# A helical minibinder against flagellar protein FlgN

The target is the bacterial flagellar protein FlgN, and the starting design is a 94-residue helical minibinder. Every structure and binding outcome here is a computed prediction, with no affinity measurement behind it.

Target sequence: MTSSDPASAELHELLSRELDLMDQLADVMQRKQRLLVASSTAGLAELSHQEEELAQRLARLERQRIALVARQHGLDPQDAARLSAAESSGDAQLDELAGGMRLRIDELQQLQDDNRVLTERLVEYGELVLRLVTQGEGQPGYNSHGRPAEGSRRELLNCRV

Starting design: MSAEEYIFKIGLEFFEAVKEVLKNIDDEEKFNKALKRVEEIIKEILEEIKKVGNNEEDKEILIKFLEGLLELYVIFVLEGLTSKRIKELKKEFK

Structure prediction before any mutation:
């Protein structure tokens, strides 16, 4: 009978909204990954803004979920954060939503880990290219007759393909 | 110091700071320190642009450089921030 409880309905709504945001975030991460694999920076900043905005909205909803669970069980938010929604309610439909959440979180973590590795490689490549330009003169920030061609420096610093 | 020499120097500092952000997402103190360093580098470049405002050639070079770094900041630093958020979400949701 917990499915007709207003507090249970509110928790179902919050989890459903979180799942929707997770699906949107996964889509943005997948699009970002395709650009990173292609070594293309065009559009990466826009996708990174979208990614962070969605992650922030998700964090706000999760804080709302924790506050709701705390209210339902008379707990401090810290203790409520440690309870799973499923374990605290006994509601089978809520158990299903919580299970879907866990699967989505694992997917997001895998996508994020993959994209972070690709991003780290891009950073290392940019730094390597910058150091190569300076190492060609035997000293950092110096080539033997001034500096590399100005166009080459700007292209390298912008990391454009 | 020429604009190009300044760019090489500060660019290396930027890349080093970004590497520290990405490397330390599990160490709150080191992560925040590296992030603060990236932001300080951006502010330093803004001050340099103000300082050479009379020299339009150098100003244009520095502005284009800053535009590139801001794009990279978004790509690299937000990657670290989002990484932290996802790890926290997984930890908090069991």
């Amino acid at each position: 009978m917990t499915s007709s409880d207003p507090a249970s309905a509110e928790l179902h709504e919050l989890l459903s909204r979180e799942l929707d945001l997770m699906d949107q975030l996964a889509d943005v991460m997948q699009r970002k990954q395709r650009l990173l694999v292609a070594s293309s920076t065009a559009g990466l900043a826009e996708l990174s803004h979208q990614e962070e905005e969605l992650a922030q909205r998700l964090a706000r909803l999760e804080r709302q979920r924790i506050a709701l669970v705390a209210r339902q069980h008379g707990l401090d938010p810290q203790d409520a954060a440690r309870l799973s929604a499923a374990e605290s309610s006994g509601d089978a439909q809520l158990d299903e939503l919580a299970g879907g959440m866990r699967l989505r979180i694992d997917e997001l973590q895998q996508l994020q880990d993959d994209n972070r590795v690709l991003t780290e490689r891009l950073v290392e490549y940019g730094e390597l290219v910058l150091r190569l330009v300076t190492q060609g003169e035997g000293q950092p920030g110096y080539n033997s007759h001034g500096r590399p061609a100005e166009g080459s420096r700007r292209e390298l610093l912008n990391c454009r393909v | 110091m020429s604009a190009e020499e300044y760019i090489f120097k500060i660019g290396l500092e930027f890349f080093e700071a970004v590497k520290e952000v990405l490397k330390n997402i599990d160490d709150e103190e080191k992560f925040n320190k590296a992030l603060k360093r990236v932001e300080e580098i951006i502010k330093e470049i803004l001050e340099e642009i103000k300082k050479v405002g009379n020299n339009e050639e150098d100003k244009e070079i520095l502005i284009k450089f800053l535009e590139g770094l801001l794009e990279l900041y978004v790509i690299f630093v937000l990657e670290g921030l989002t990484s932290k958020r996802i790890k926290e979400l997984k930890k908090e949701f069991k």

The binder meets FlgN with its first and third helices. On helix 1, Phe8, Leu12 and Phe15 cover the target helix running from Val123 to Thr134. Helix 3 lies between the target's Leu44 to Glu62 stretch and its Ile105 to Val123 stretch. Just past that helix, binder Phe93 sits among the target's Leu15, Arg65, Ala98, Met101, Arg102 and Ile105.

Each mutant is built on the incumbent, the best design so far, and compared with it. Mutated positions always belong to the binder.

## Along helix 3

Upon mutation of Leu78 to Ser, the complex is predicted to form more readily. Leucine lies against the target's Ser48, His49 and Glu52, a polar patch for a greasy side chain. Serine stays against Ser48 and Glu52 and hydrogen bonds to target Lys32 and Glu51, so a small polar group appears to suit the site better. Elsewhere, binder Asp26 and Glu57 gain salt bridges to target Arg116 and Arg154, respectively. This mutant becomes the incumbent.

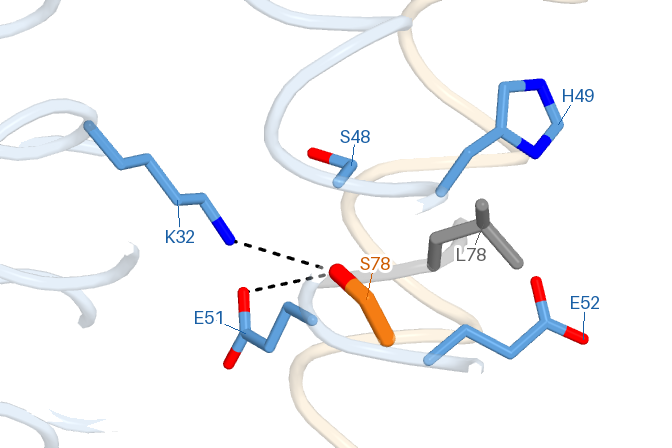
Leu78 to Ser, with the old side chain in gray, the new one in orange, and target residues Lys32, Ser48, His49, Glu51 and Glu52 in blue. Only one of the repeated predictions is pictured each time, with dashes for its possible hydrogen bonds; only those that persist from model to model count as bonds in the text.

Predicted binding, given Glu71 to Phe and Ile86 to Phe, drops sharply. In the incumbent, Glu71 touches target Ala45 and pairs with Arg160, while Ile86 fits against target Leu108, Gln109 and Gln112. The mutant has no reliable docked arrangement, so its contacts cannot be read. A ring may be too bulky at position 86, but the two mutations cannot be separated, and both are discarded.

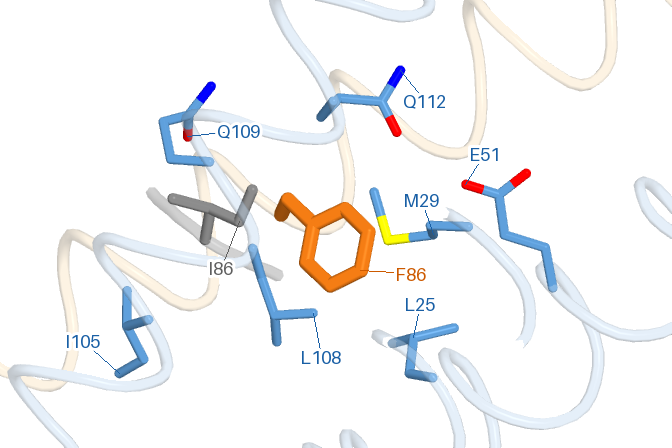
Ile86 to Phe, with target residues including Leu108, Gln109 and Gln112.

The Glu60 to Trp variant should bind about as well as the incumbent. Glutamate has no lasting partner here, whereas tryptophan reaches Leu157 in the target's C-terminal tail. Neighboring contacts rearrange, and binder Glu57 loses its salt bridge to target Arg154. The added nonpolar contact brings no net benefit, and Glu60 stays.

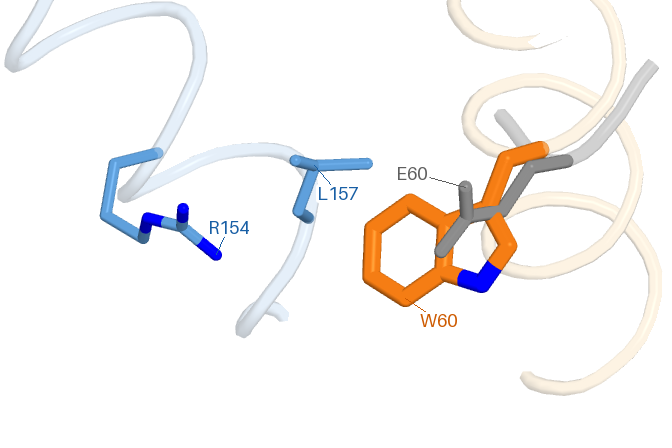
Glu60 to Trp, near target Arg154 and Leu157.

For Ile61 to Leu together with Val74 to Pro, the computed verdict is favorable. Leu61 keeps the contact with target Leu157 and adds Arg154. Pro74 still touches target His49 but trades Ser48 for Ala45, a small nonpolar partner that may suit its compact ring. Either mutation could supply the gain, which comes despite the loss of the salt bridge from binder Glu71 to target Arg160. Both join Ser78 in the new incumbent.

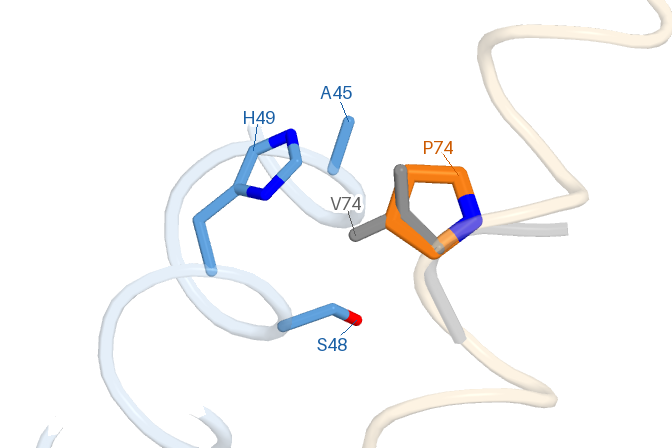
Val74 to Pro, beside target Ala45, Ser48 and His49.

As a result of Phe76 to Arg and Glu88 to Asp, predicted affinity decreases. Phe76 rests on target Thr119 and Val123. Arginine keeps Val123 and forms a salt bridge with Glu127, but leaves Thr119. Asp88 sits near the like charge of target Glu62, which Glu88 only grazes. The whole binder shifts, and its Phe15 and Val18 lose contacts along the target helix. The new salt bridge seems a poor exchange for aromatic packing, though Asp88 may contribute. Neither mutation is kept.

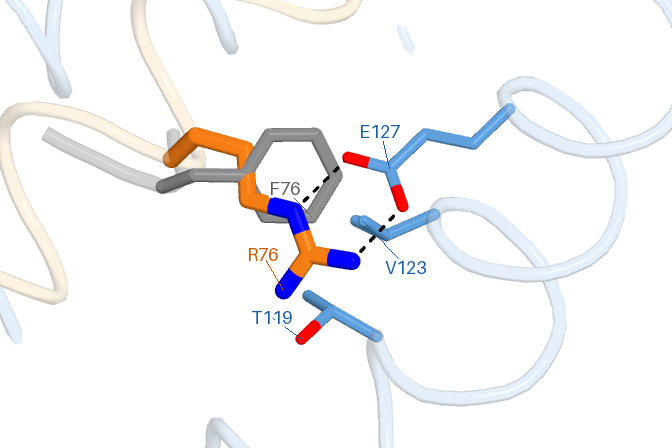
Phe76 to Arg, with target Thr119, Val123 and Glu127.

## Helix 1 and the flanks of helix 3

Leu12 to Met with Leu72 to Ala likely makes the binder neither tighter nor looser. Methionine covers the same target residues as leucine, namely Glu127, Leu130 and Arg131, as suits a similarly sized nonpolar chain. Ala72 no longer reaches target Leu122, which suggests that this contact is dispensable unless other changes offset it. The incumbent stands.

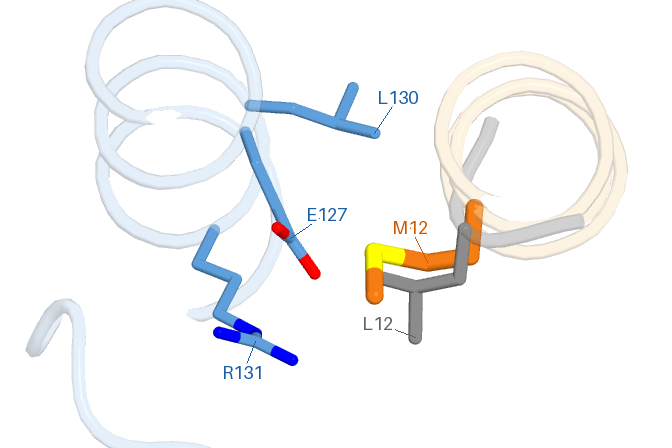
Leu12 to Met, against target Glu127, Leu130 and Arg131.

Upon mutation of Glu88 to Val, the modelled complex forms about as readily as before. Both side chains only brush target Glu62, and removing the charge gains nothing. This tolerance points toward Arg76 as the trouble in the earlier pair, although Asp88 is not tested alone. Glu88 stays.

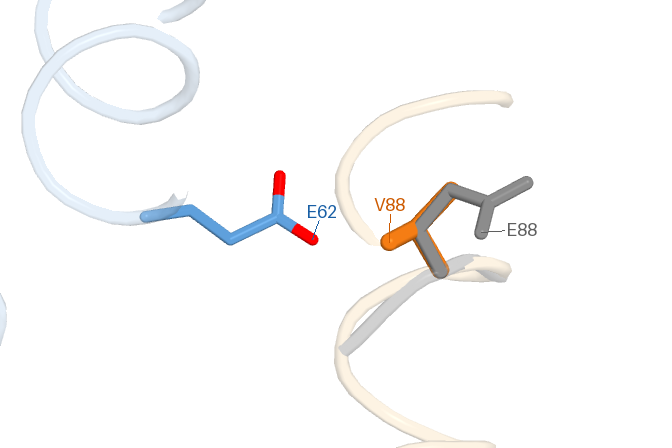
Glu88 to Val, near target Glu62.

Predicted binding, given Glu4 to Asp and Val77 to Pro, stays level. Position 4 exchanges a salt bridge to target Arg154 for bridges to Arg147 and Arg153, so either acid finds a partner in this basic tail. Pro77 gives up valine's faint contact with target Glu52. Binder Ser78 also loses its hydrogen bonds without a net penalty, so those bonds may not be the whole reason serine helps. The pair is not adopted.

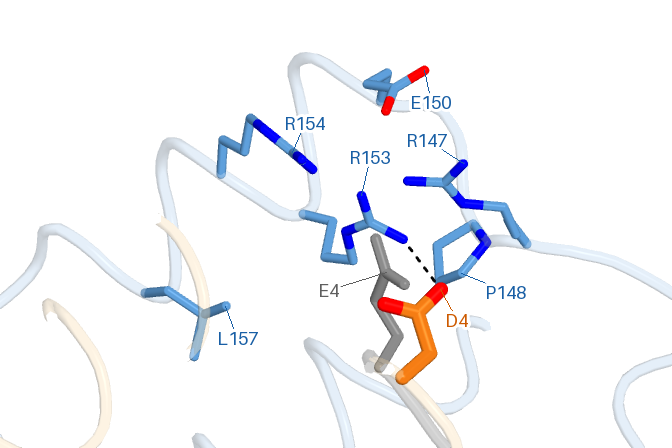
Glu4 to Asp, with target residues including Arg147, Arg153 and Arg154.

The Phe8 to Tyr variant should match the incumbent in binding. The ring still lies on target Arg131 and Thr134, and tyrosine adds hydrogen bonds to Arg131 and Gln135. These may merely repay the cost of taking polar groups out of water. Phe8 is retained.

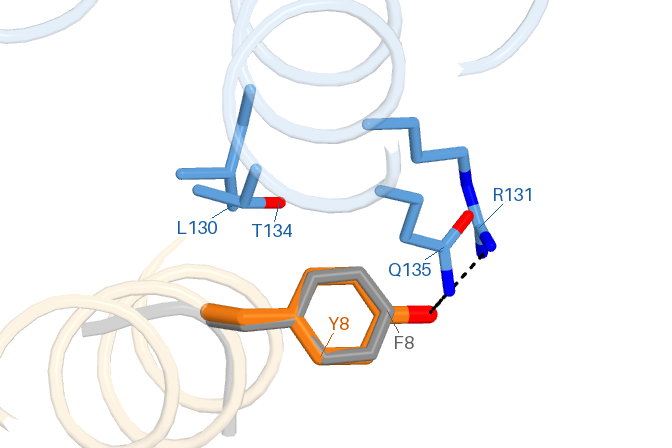
Phe8 to Tyr, with target Leu130, Arg131, Thr134 and Gln135.

## The binder's C-terminus and the target's tail

For Lys64 to His with Phe93 to Tyr, the computed verdict is neutral. Lys64 scarcely reaches target Asn158, and histidine has no stable partner. Tyr93 loses touch with target Leu15 and Ala85 but remains among Arg65, Ala98, Met101, Arg102 and Ile105, keeping the backbone hydrogen bond with Arg102. The pocket appears to accept either ring, and the incumbent is unchanged.

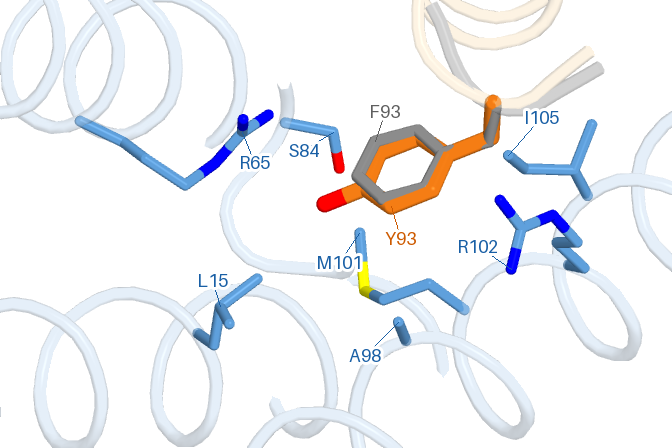
Phe93 to Tyr, among target residues including Leu15, Arg65, Met101, Arg102 and Ile105.

As a result of Asp58 to Gln, predicted affinity holds. Aspartate forms a salt bridge with target Arg154, while glutamine makes no persistent contact. That bridge seems to be worth little, perhaps because binder Glu4 and Glu57 also pair with this arginine in the incumbent. Asp58 stays.

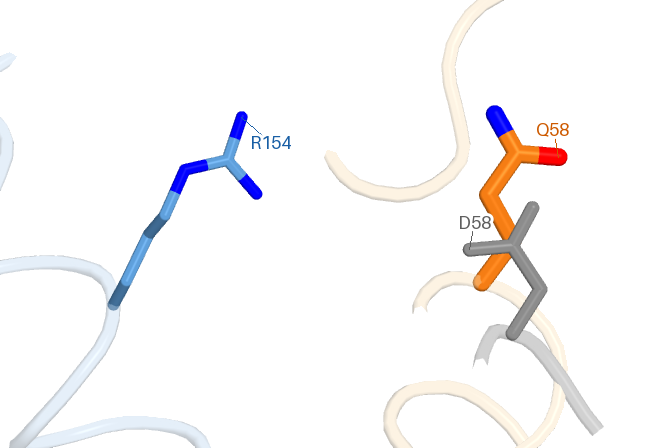
Asp58 to Gln, near target Arg154.

Leu61 to Lys with Lys94 to Gln likely leaves the binder about as tight as the incumbent. Lys61 gives up leucine's packing on target Arg154 and Leu157 and only skims Val161. Gln94 loses a marginal contact with target Arg102. Since Leu61 can go at no evident cost, Pro74 may account for more of their joint gain, though no mutant isolates it. Neither change is carried forward.

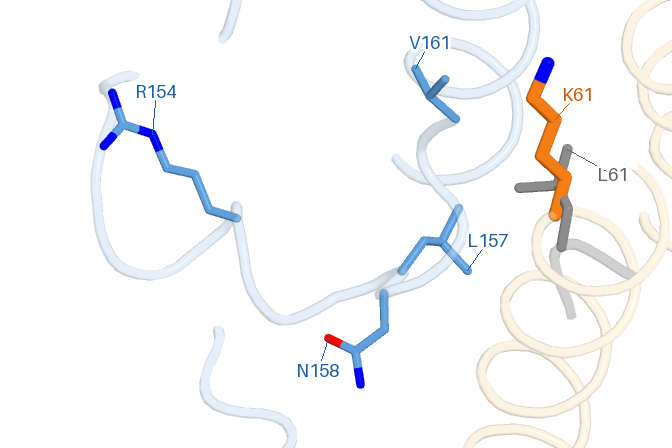
Leu61 to Lys, with target Arg154, Leu157, Asn158 and Val161.

## The central helices and the terminal pocket

Upon mutation of Leu22 to Trp, the complex is predicted to form less readily. Leucine lies on target Thr119 and Glu120 and has a backbone hydrogen bond with Arg116. Tryptophan loses that bond and spreads over Arg116 and Val123 as well. Binder Val18 and Lys19 then lose contact with Val123, and binder Ile25 with Arg116. The large ring apparently gains its surface by displacing its neighbors, so Leu22 stays.

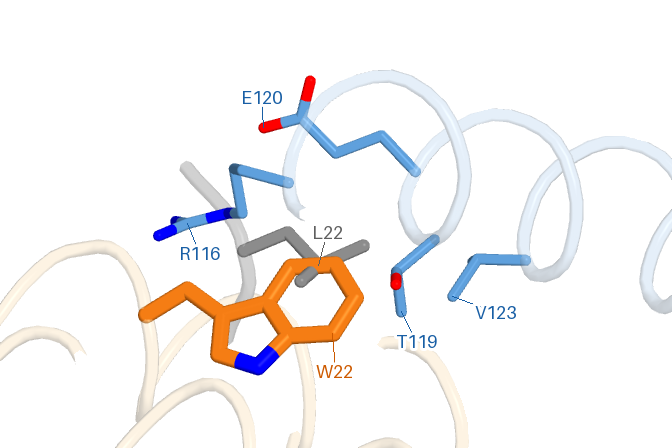
Leu22 to Trp, against target Arg116, Thr119, Glu120 and Val123.

Modelled binding, given Pro74 to Val and Phe93 to Met, drops steeply. The restored valine touches target Ala45 and His49, just as proline does. Met93 keeps target Ala98, Met101, Arg102 and Ile105 but loses Leu15, Arg65 and Ala85. Tyrosine is tolerated without Leu15 and Ala85, so the likelier cause is the missing ring and its contact with Arg65. Removing Pro74 may add to the loss, and both mutations are discarded.

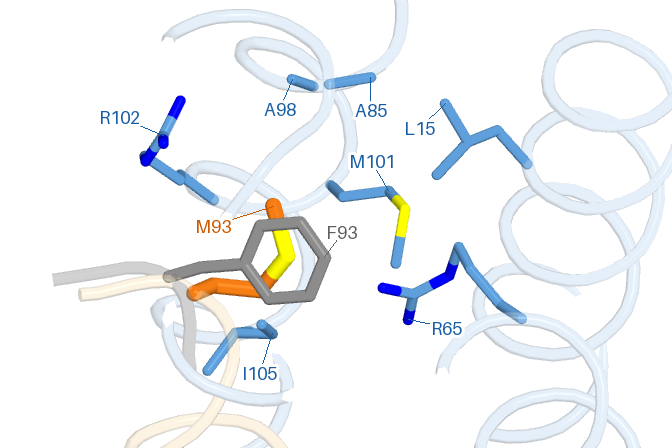
Phe93 to Met, among target residues including Leu15, Arg65, Ala85, Met101 and Ile105.

The variant with Glu79 to Thr and Leu89 to Lys should bind about as tightly as the incumbent. Thr79 keeps the backbone hydrogen bond with target Gln112 but loses the Lys32 salt bridge and the contacts with Thr119. Lys89 preserves leucine's packing on target Met22 and Ile105 and adds salt bridges to Glu18 and Glu62, albeit close to the positive Arg65. A loss and a gain may cancel, or both may be small. The incumbent remains.

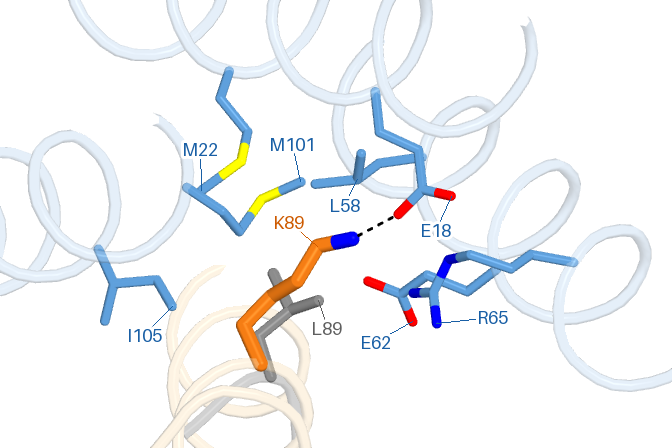
Leu89 to Lys, with target residues including Glu18, Met22, Glu62, Arg65 and Ile105.

For Lys19 to Asp with Glu79 to Asp, the computed verdict is unfavorable. Asp19 loses both lysine's packing on target Val123 and its salt bridge to Glu127. Asp79 still pairs with target Lys32, but leaves Thr119 and lies close to the like-charged Glu51. Thr79 also leaves Thr119 without a net penalty, so the charge reversal at 19 and the repulsion at 79 are the more plausible causes. Neither mutation is kept.

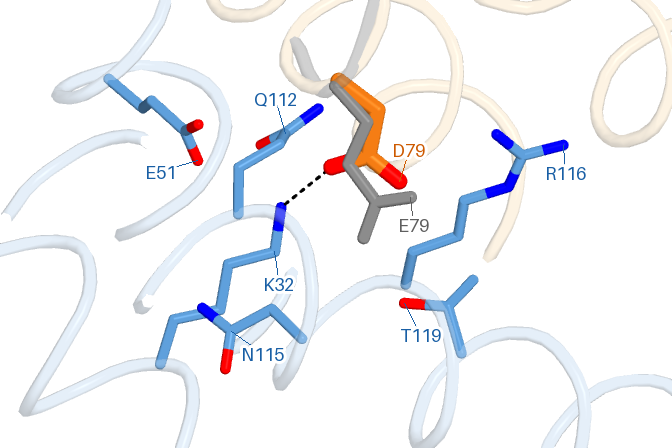
Glu79 to Asp, with target residues including Lys32, Glu51, Gln112 and Thr119.

As a result of Ile75 to Val, predicted affinity is essentially unchanged. Both branched side chains rest on target Leu44, so isoleucine's extra carbon seems unnecessary for this contact. Ile75 stays.

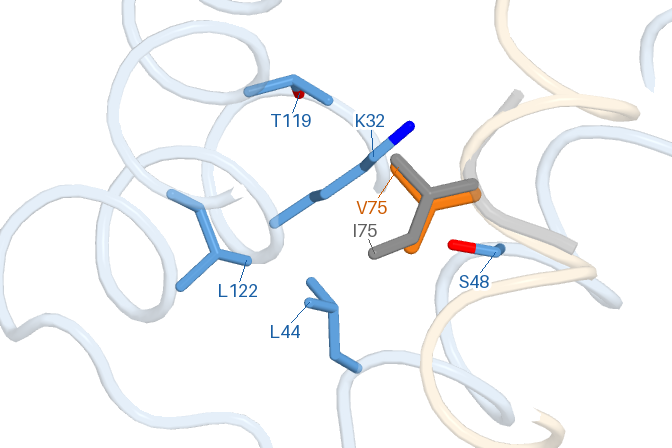
Ile75 to Val, with target residues including Leu44, Ser48 and Leu122.

## The resulting interface

The best design carries Ile61 to Leu, Val74 to Pro and Leu78 to Ser. It is predicted to bind far better than the starting design, and its interface is modelled with confidence.

Final design: MSAEEYIFKIGLEFFEAVKEVLKNIDDEEKFNKALKRVEEIIKEILEEIKKVGNNEEDKELLIKFLEGLLELYPIFVSEGLTSKRIKELKKEFK

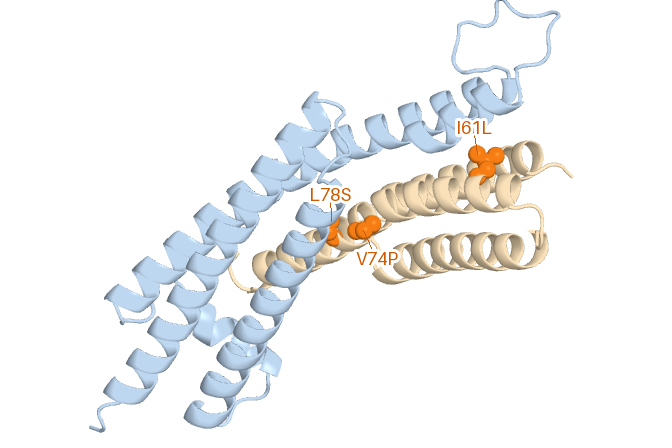
The whole final complex, with the target in pale blue, the binder in pale orange and the side chains that differ from the start as orange spheres.

On helix 3, the predictions favor a small polar residue at binder position 78, facing target Lys32 and Glu51, and the pairing of Pro74 with Leu61. They favor an aromatic ring, Phe or Tyr, at 93 in the pocket bounded by target Arg65, Met101 and Ile105. They also support keeping Phe76 on target Thr119 and Val123, and Ile86 against target Leu108, although the evidence for 76, 86 and 93 comes from paired mutations.

On helix 1, the predictions favor a medium-sized nonpolar residue at 22 and, less certainly, a positive charge at 19 opposite target Glu127. Conservative swaps are tolerated at binder positions 8, 12 and 75, and adding or removing contacts with the target's tail mostly makes little predicted difference.

The changes to avoid are tryptophan at 22 and, as suspects within their pairs, phenylalanine at 71 or 86, arginine at 76, aspartate at 19 or 79, and methionine at 93. Across these mutants, the predictions favor side chains that match the local size and polarity of FlgN over those that simply add contacts.